The binder covers a largely helical surface of cytidylate kinase from Methanococcus maripaludis, where hydrophobic side chains lie among acidic and basic ones. It is a minibinder of 68 residues. All structures and outcomes here are computed, and statements about binding reflect the predicted quality of the interface, with no experiment behind them.

Target sequence: MIITVGGLPGTGTTTTSKLLSEKYGLNHVCAGFIFRDMAKEMNMTLQEFSSYAETNTEVDNEIDRRQVEAAQSGDLILEGRLAGWILKRSDIKPDLSIWLKADPMVRCIRISERENENVDLALEKMISREASEKKRYKEIYNIEIDDLSIYDLTIESSKWDAKGVFNIIEKAIDNLKA

Starting binder sequence: SRSYSSRSKRELLTALSAFIRYFGGGSSISELHELFIQFFGEDNEDVRDMTREEFEELYREYEEERRQ

Predicted complex (target, then binder):
Amino acid sequence: MIITVGGLPGTGTTTTSKLLSEKYGLNHVCAGFIFRDMAKEMNMTLQEFSSYAETNTEVDNEIDRRQVEAAQSGDLILEGRLAGWILKRSDIKPDLSIWLKADPMVRCIRISERENENVDLALEKMISREASEKKRYKEIYNIEIDDLSIYDLTIESSKWDAKGVFNIIEKAIDNLKA
Amino acid sequence: SRSYSSRSKRELLTALSAFIRYFGGGSSISELHELFIQFFGEDNEDVRDMTREEFEELYREYEEERRQ
């Protein structure tokens, strides 16, 4: 079983991926775990490897290649904003591809852990950063991150707690055609 | 609260940038702080001992730089 879980920061992808990994016995993989493994292979601290990656764009390519390799073994949850796109480009068809979304204000509040007070500037910064990242994904990867058509299931995660989002996905998995 | 040299601050921002790129999907600021220490703290004492307030300031500076 291969599942992808994507979303922007503040949508709950990590919590959802952990719960699904535990429930279905799936290996939880994200770019961060691969990045850490690569740093160890090169005998670098994560800080040293972070500096290395800034000037060595092949790090991103290798991380993407390793995500595809992990998915070929099956029994995987691939977590990440690009996870669904990475598999689509590699001709690996996940059993379920999921995108978690939430209103920008909700995501901003979740990320900052602030109530609505003093949030307007943080919201502007987050929107600006996300627009820049969207442009970067298009320029470097030729990916339109706002194109949700590749996902089987899109969930507005602000309407439920983490358990509620998990229960929706669990029901979707349990009703997959054999 | 600690003041970091310009070089140490740059290295911390580089580490945070990589962390957010590869680890930081969907997480709250408290979760990001905990995960940042978990992954980067074993081999960097500036990270290992970083308070929540110091992390929030570093994160704010990270956001400022990405607008450039």

Each design makes one substitution in the parent sequence, meaning the best binder so far.

## Design 1: S28Y

The S28Y mutant is predicted to bind about as well as the parent sequence. The loop serine touches and hydrogen-bonds to target E113, whereas tyrosine, in a shifted pose, hydrogen-bonds to target R110 and lies against R110, I111, R114 and E115. Losses elsewhere, including the salt bridge from binder E63 to target R129, may offset this broader contact. Serine stays.

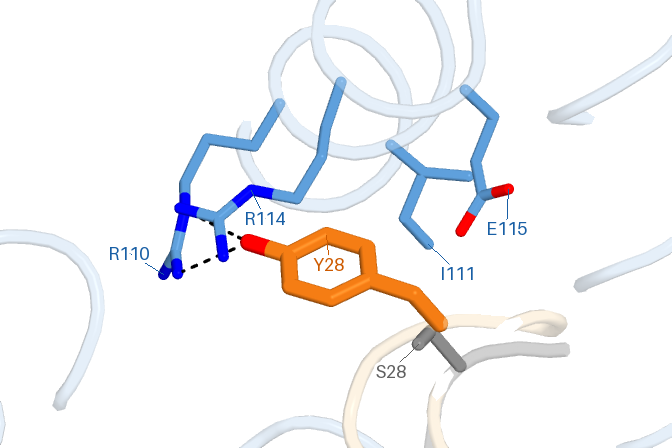
S28Y near target R110, I111, R114 and E115 (blue), with the old side chain gray, the new one orange and the old binder laid onto the new pose. These views use one predicted model apiece and draw its polar contacts as dashes; the text follows the consensus of the predictions, so the two can differ.

## Design 2: N44A

Applied to the parent sequence, N44A is computed to be roughly binding-neutral. Alanine cannot make this loop asparagine's side-chain hydrogen bond to target Q47, which suggests the bond contributes little, although the mutant has no reliable structure to confirm it. The substitution is not kept.

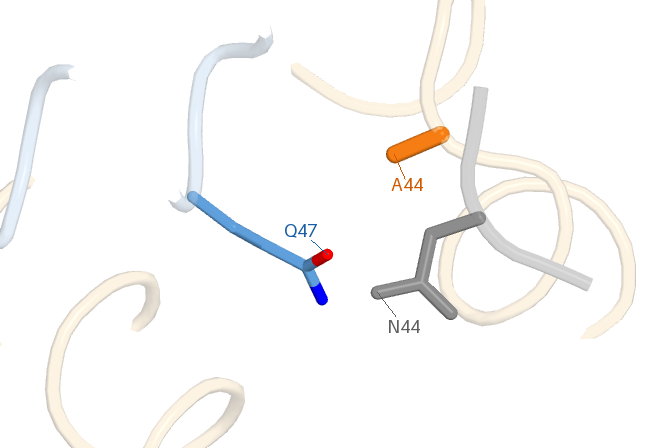
N44A beside target Q47.

## Design 3: R52K

Introducing R52K leaves the binder's predicted affinity essentially unchanged. Either side chain reaches from helix 4 to form a salt bridge with target E113, so the two positive groups appear interchangeable here. Arginine remains.

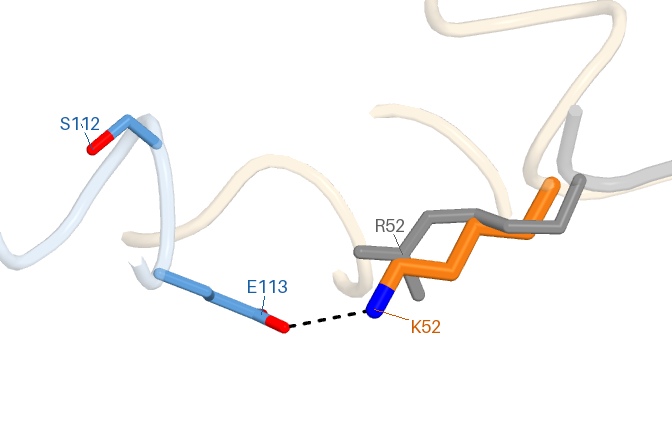
R52K with target S112 and E113.

## Design 4: Y22A

In comparison to the parent sequence, the binder carrying Y22A shows a probable loss of predicted affinity. From helix 1, the tyrosine nestles against target A31, F35 and I63 and hydrogen-bonds to D60, while its backbone pairs with that of G32. The mutant cannot be placed with confidence, but alanine presumably leaves this hydrophobic patch uncovered and has no hydroxyl to offer the aspartate. Tyrosine is retained.

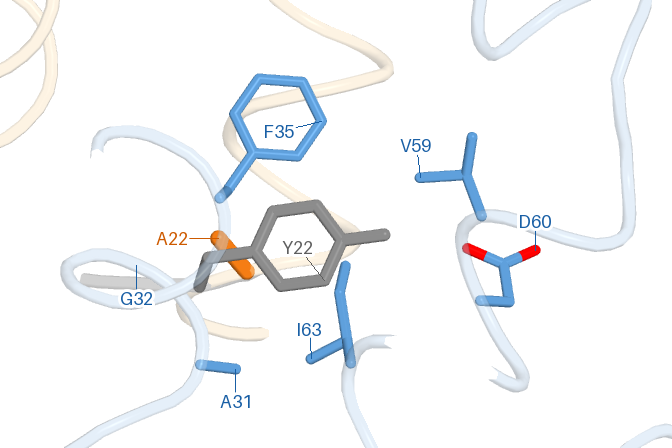
Y22A among target A31, G32, F35, V59, D60 and I63.

## Design 5: F23D

In terms of predicted binding, F23D is neither a clear gain nor a clear loss. The helix 1 phenylalanine rests on target G32. No dependable pose emerges for the mutant, so contacts do not explain why a charge is tolerated in place of the ring. The parent sequence stands.

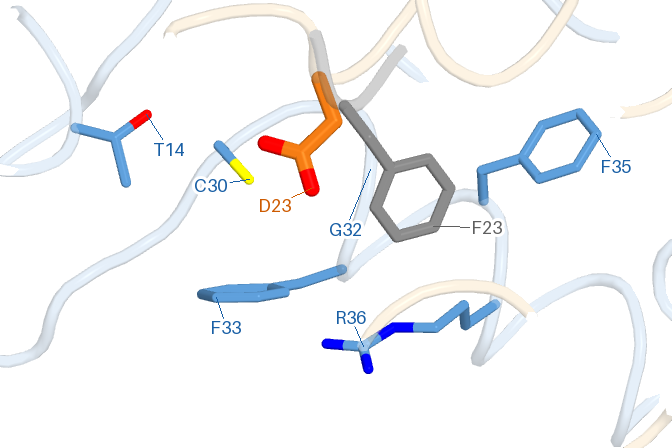
F23D with target T14, C30, G32, F33, F35 and R36.

## Design 6: F39E

F39E comes out slightly tighter than the parent sequence in the prediction. The phenylalanine in helix 2 leans on target F33 and R36, and glutamate trades that packing for a salt bridge to R36. Pairing the arginine's charge may be worth just a little more than covering it with a ring. Elsewhere, binder E56 gains a salt bridge to target R114, while binder R66 loses one to target E133. F39E is carried forward.

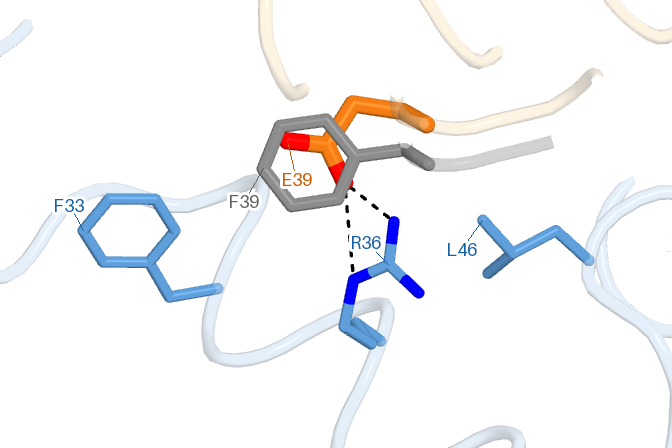
F39E near target F33, R36 and L46.

## Design 7: F23D with E39 present

The F23D mutant is expected to bind far less avidly than the new parent sequence. Here the ring touches target F35 as well as G32, which may make a small, charged replacement costlier than before. That is tentative, since the mutant again lacks a trustworthy pose, but a neutral result evidently need not transfer between backgrounds. Phenylalanine stays.

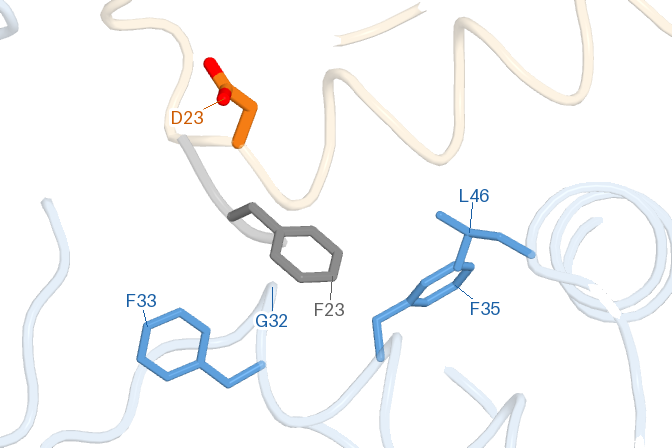
F23D with target G32, F33, F35 and L46.

## Design 8: F40D

Applied to the parent sequence, F40D strongly disfavors modelled binding. This helix 2 phenylalanine sits against target L46. The mutant's placement is uncertain, but a carboxylate is costly to strip of water and would get little in return from a leucine. The substitution is dropped.

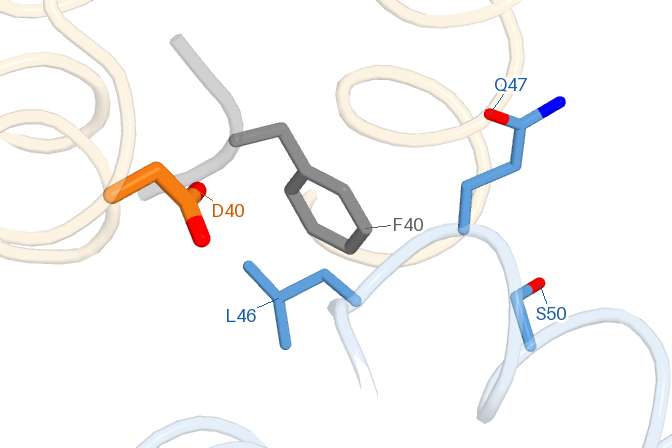
F40D beside target L46, Q47 and S50.

## Design 9: I29E

Introducing I29E increases the binder's predicted affinity. At the start of helix 2, isoleucine contacts target I111 and S112 and shares a backbone hydrogen bond with I111. Glutamate instead forms salt bridges with target K125 and R129. The pose shifts, and binder S28 switches its hydrogen bond from target E113 to E115, so the gain could reflect charge pairing, the reseated loop or both. I29E joins F39E in the parent sequence.

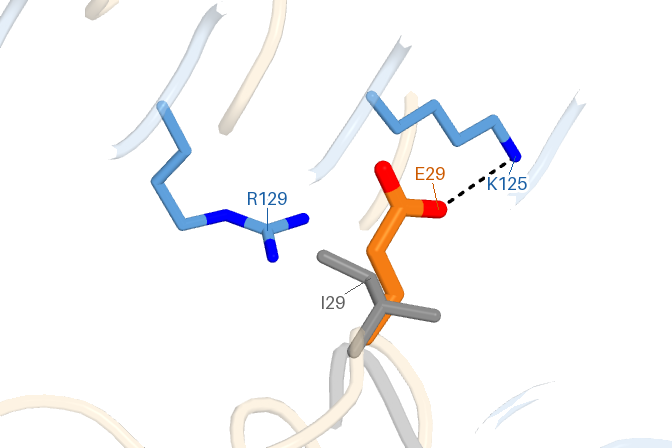
I29E with target K125 and R129, the old binder superimposed on the new pose.

## Design 10: S27D

Compared with the parent sequence, the binder carrying S27D shows a gain in computed affinity. The loop serine simply rests against target I111. Aspartate keeps that contact, touches target P9, forms salt bridges with R107 and R110, and makes a backbone hydrogen bond to R129. A short acidic side chain seems well matched to this cluster of arginines. S27D is carried forward too.

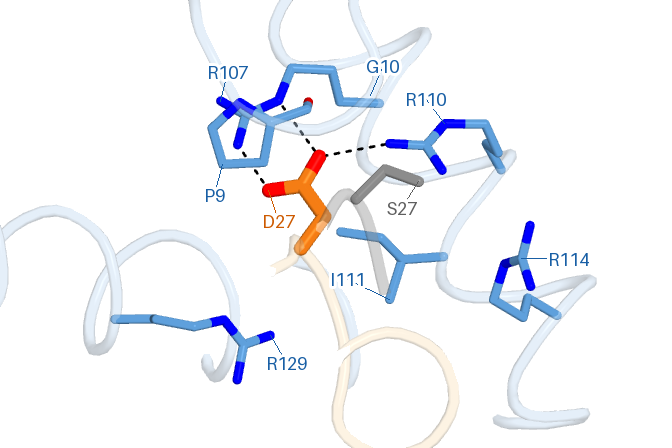
S27D among target P9, G10, R107, R110, I111, R114 and R129.

## Design 11: E39S

In terms of predicted binding, E39S is a step backward from the parent sequence. The salt bridge to target R36 gives way to a backbone hydrogen bond, supporting the idea that the charge is useful. The pose also shifts, and binder D27 loses contact with target P9, R107 and I111, so the cost may not be purely local. Glutamate is retained.

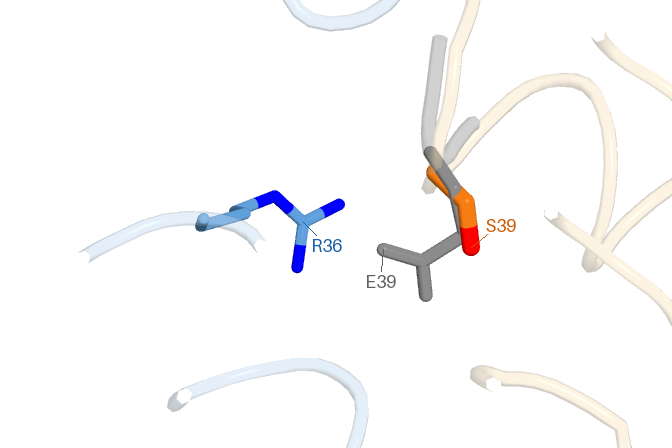
E39S beside target R36.

## Design 12: E29K

With E29K, modelled binding is far looser than for the parent sequence. In the current parent, E29 only grazes target E115, so its earlier salt bridges cannot explain the result. Lysine even gains a salt bridge to target E117, plus packing and a backbone hydrogen bond with I111. However, the pose moves and binder D27 again parts from target P9, R107 and I111. Reversing the charge may unseat the neighboring loop. E29K is discarded.

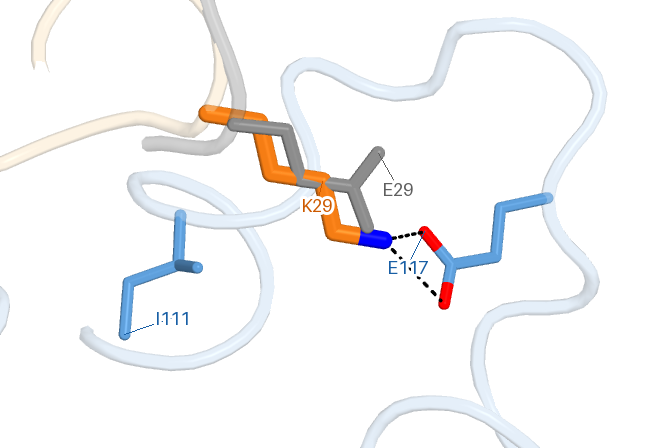
E29K with target I111 and E117, the old binder overlaid on the new pose.

## Design 13: D43Y

The D43Y mutant probably binds less avidly than the parent sequence, according to the prediction. At the end of helix 2, aspartate touches target T45, and tyrosine reaches L46 as well. Yet binder D27 loses its contacts with target P9, R107 and I111, which may outweigh the added packing. Aspartate stays.

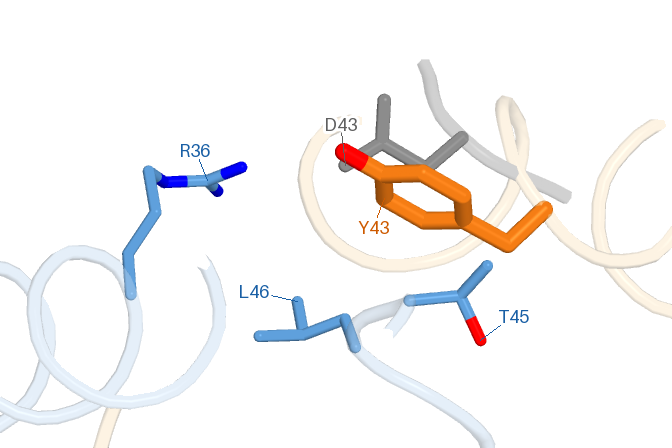
D43Y near target R36, T45 and L46.

## Design 14: D27F

Applied to the parent sequence, D27F is predicted to disfavor binding sharply. The salt bridges to target R107 and R110 disappear, and the ring merely brushes target P9 and T14. Binder S28 and S30 also lose hydrogen bonds to target E115. A bulky, uncharged group seems a poor fit for this basic site, and it is not kept.

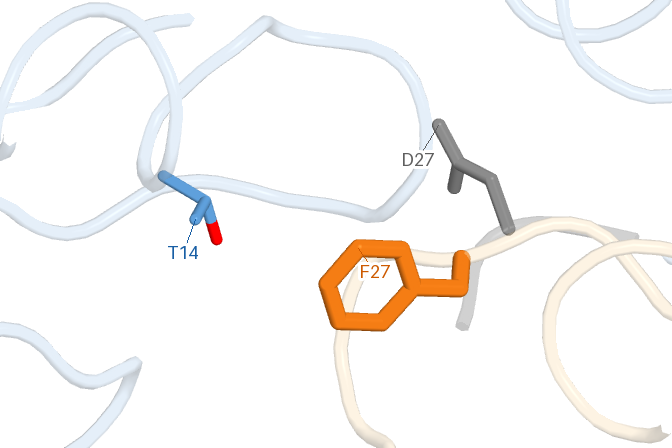
D27F near target T14, the old binder laid onto the new pose.

## Design 15: D27G

Introducing D27G decreases the binder's expected affinity. Glycine preserves the backbone hydrogen bond to target R129 but gives up aspartate's packing and salt bridges, and binder S28 loses its hold on target E115. A loss without added bulk suggests that the aspartate side chain itself contributes. The parent sequence is unchanged.

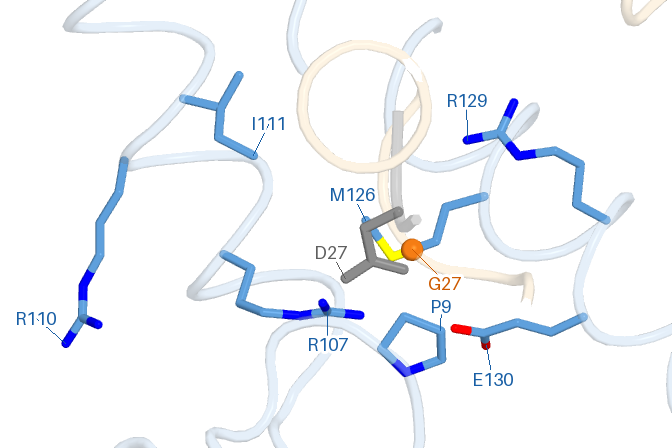
D27G among target P9, R107, R110, I111, M126, R129 and E130.

## What the target wants

The best binder is design 10, which combines S27D, I29E and F39E. It is predicted to bind far better than the starting sequence, with moderate confidence in the modelled interface.

Final binder sequence: SRSYSSRSKRELLTALSAFIRYFGGGDSESELHELFIQEFGEDNEDVRDMTREEFEELYREYEEERRQ

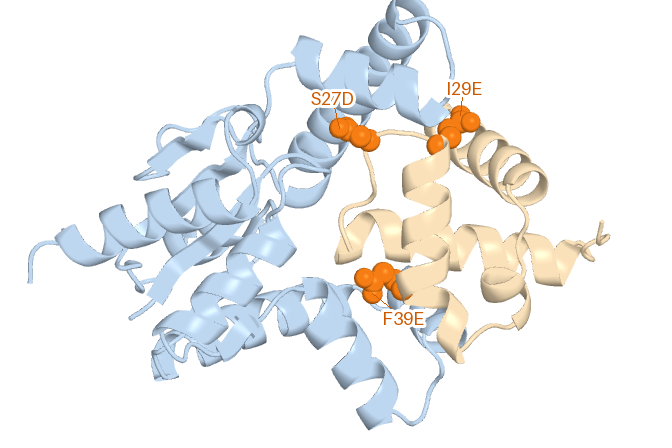
The whole final complex, with the target pale blue, the binder pale orange and the S27D, I29E and F39E side chains as orange spheres.

The predictions favor aromatic residues over the target's hydrophobic patches: binder Y22 against target F35 and I63 with a hydrogen bond to D60, binder F23 against target G32 and F35, and binder F40 against target L46. Near its basic residues they favor acids: binder D27 for target R107 and R110 and, by a small margin over phenylalanine, binder E39 for target R36. Glutamate is also preferred at binder position 29, although it has no salt bridge in the final model.

The substitutions tried at binder positions 28, 44 and 52 make little predicted difference, and tyrosine at 43 is probably unfavorable. The predictions argue against aspartate at 40 or, with E39 present, at 23, as well as lysine at 29, serine at 39, phenylalanine or glycine at 27 and, less certainly, alanine at 22. Overall, they favor keeping the aromatic contacts at 22, 23 and 40 while the acidic loop stays seated among the target's arginines.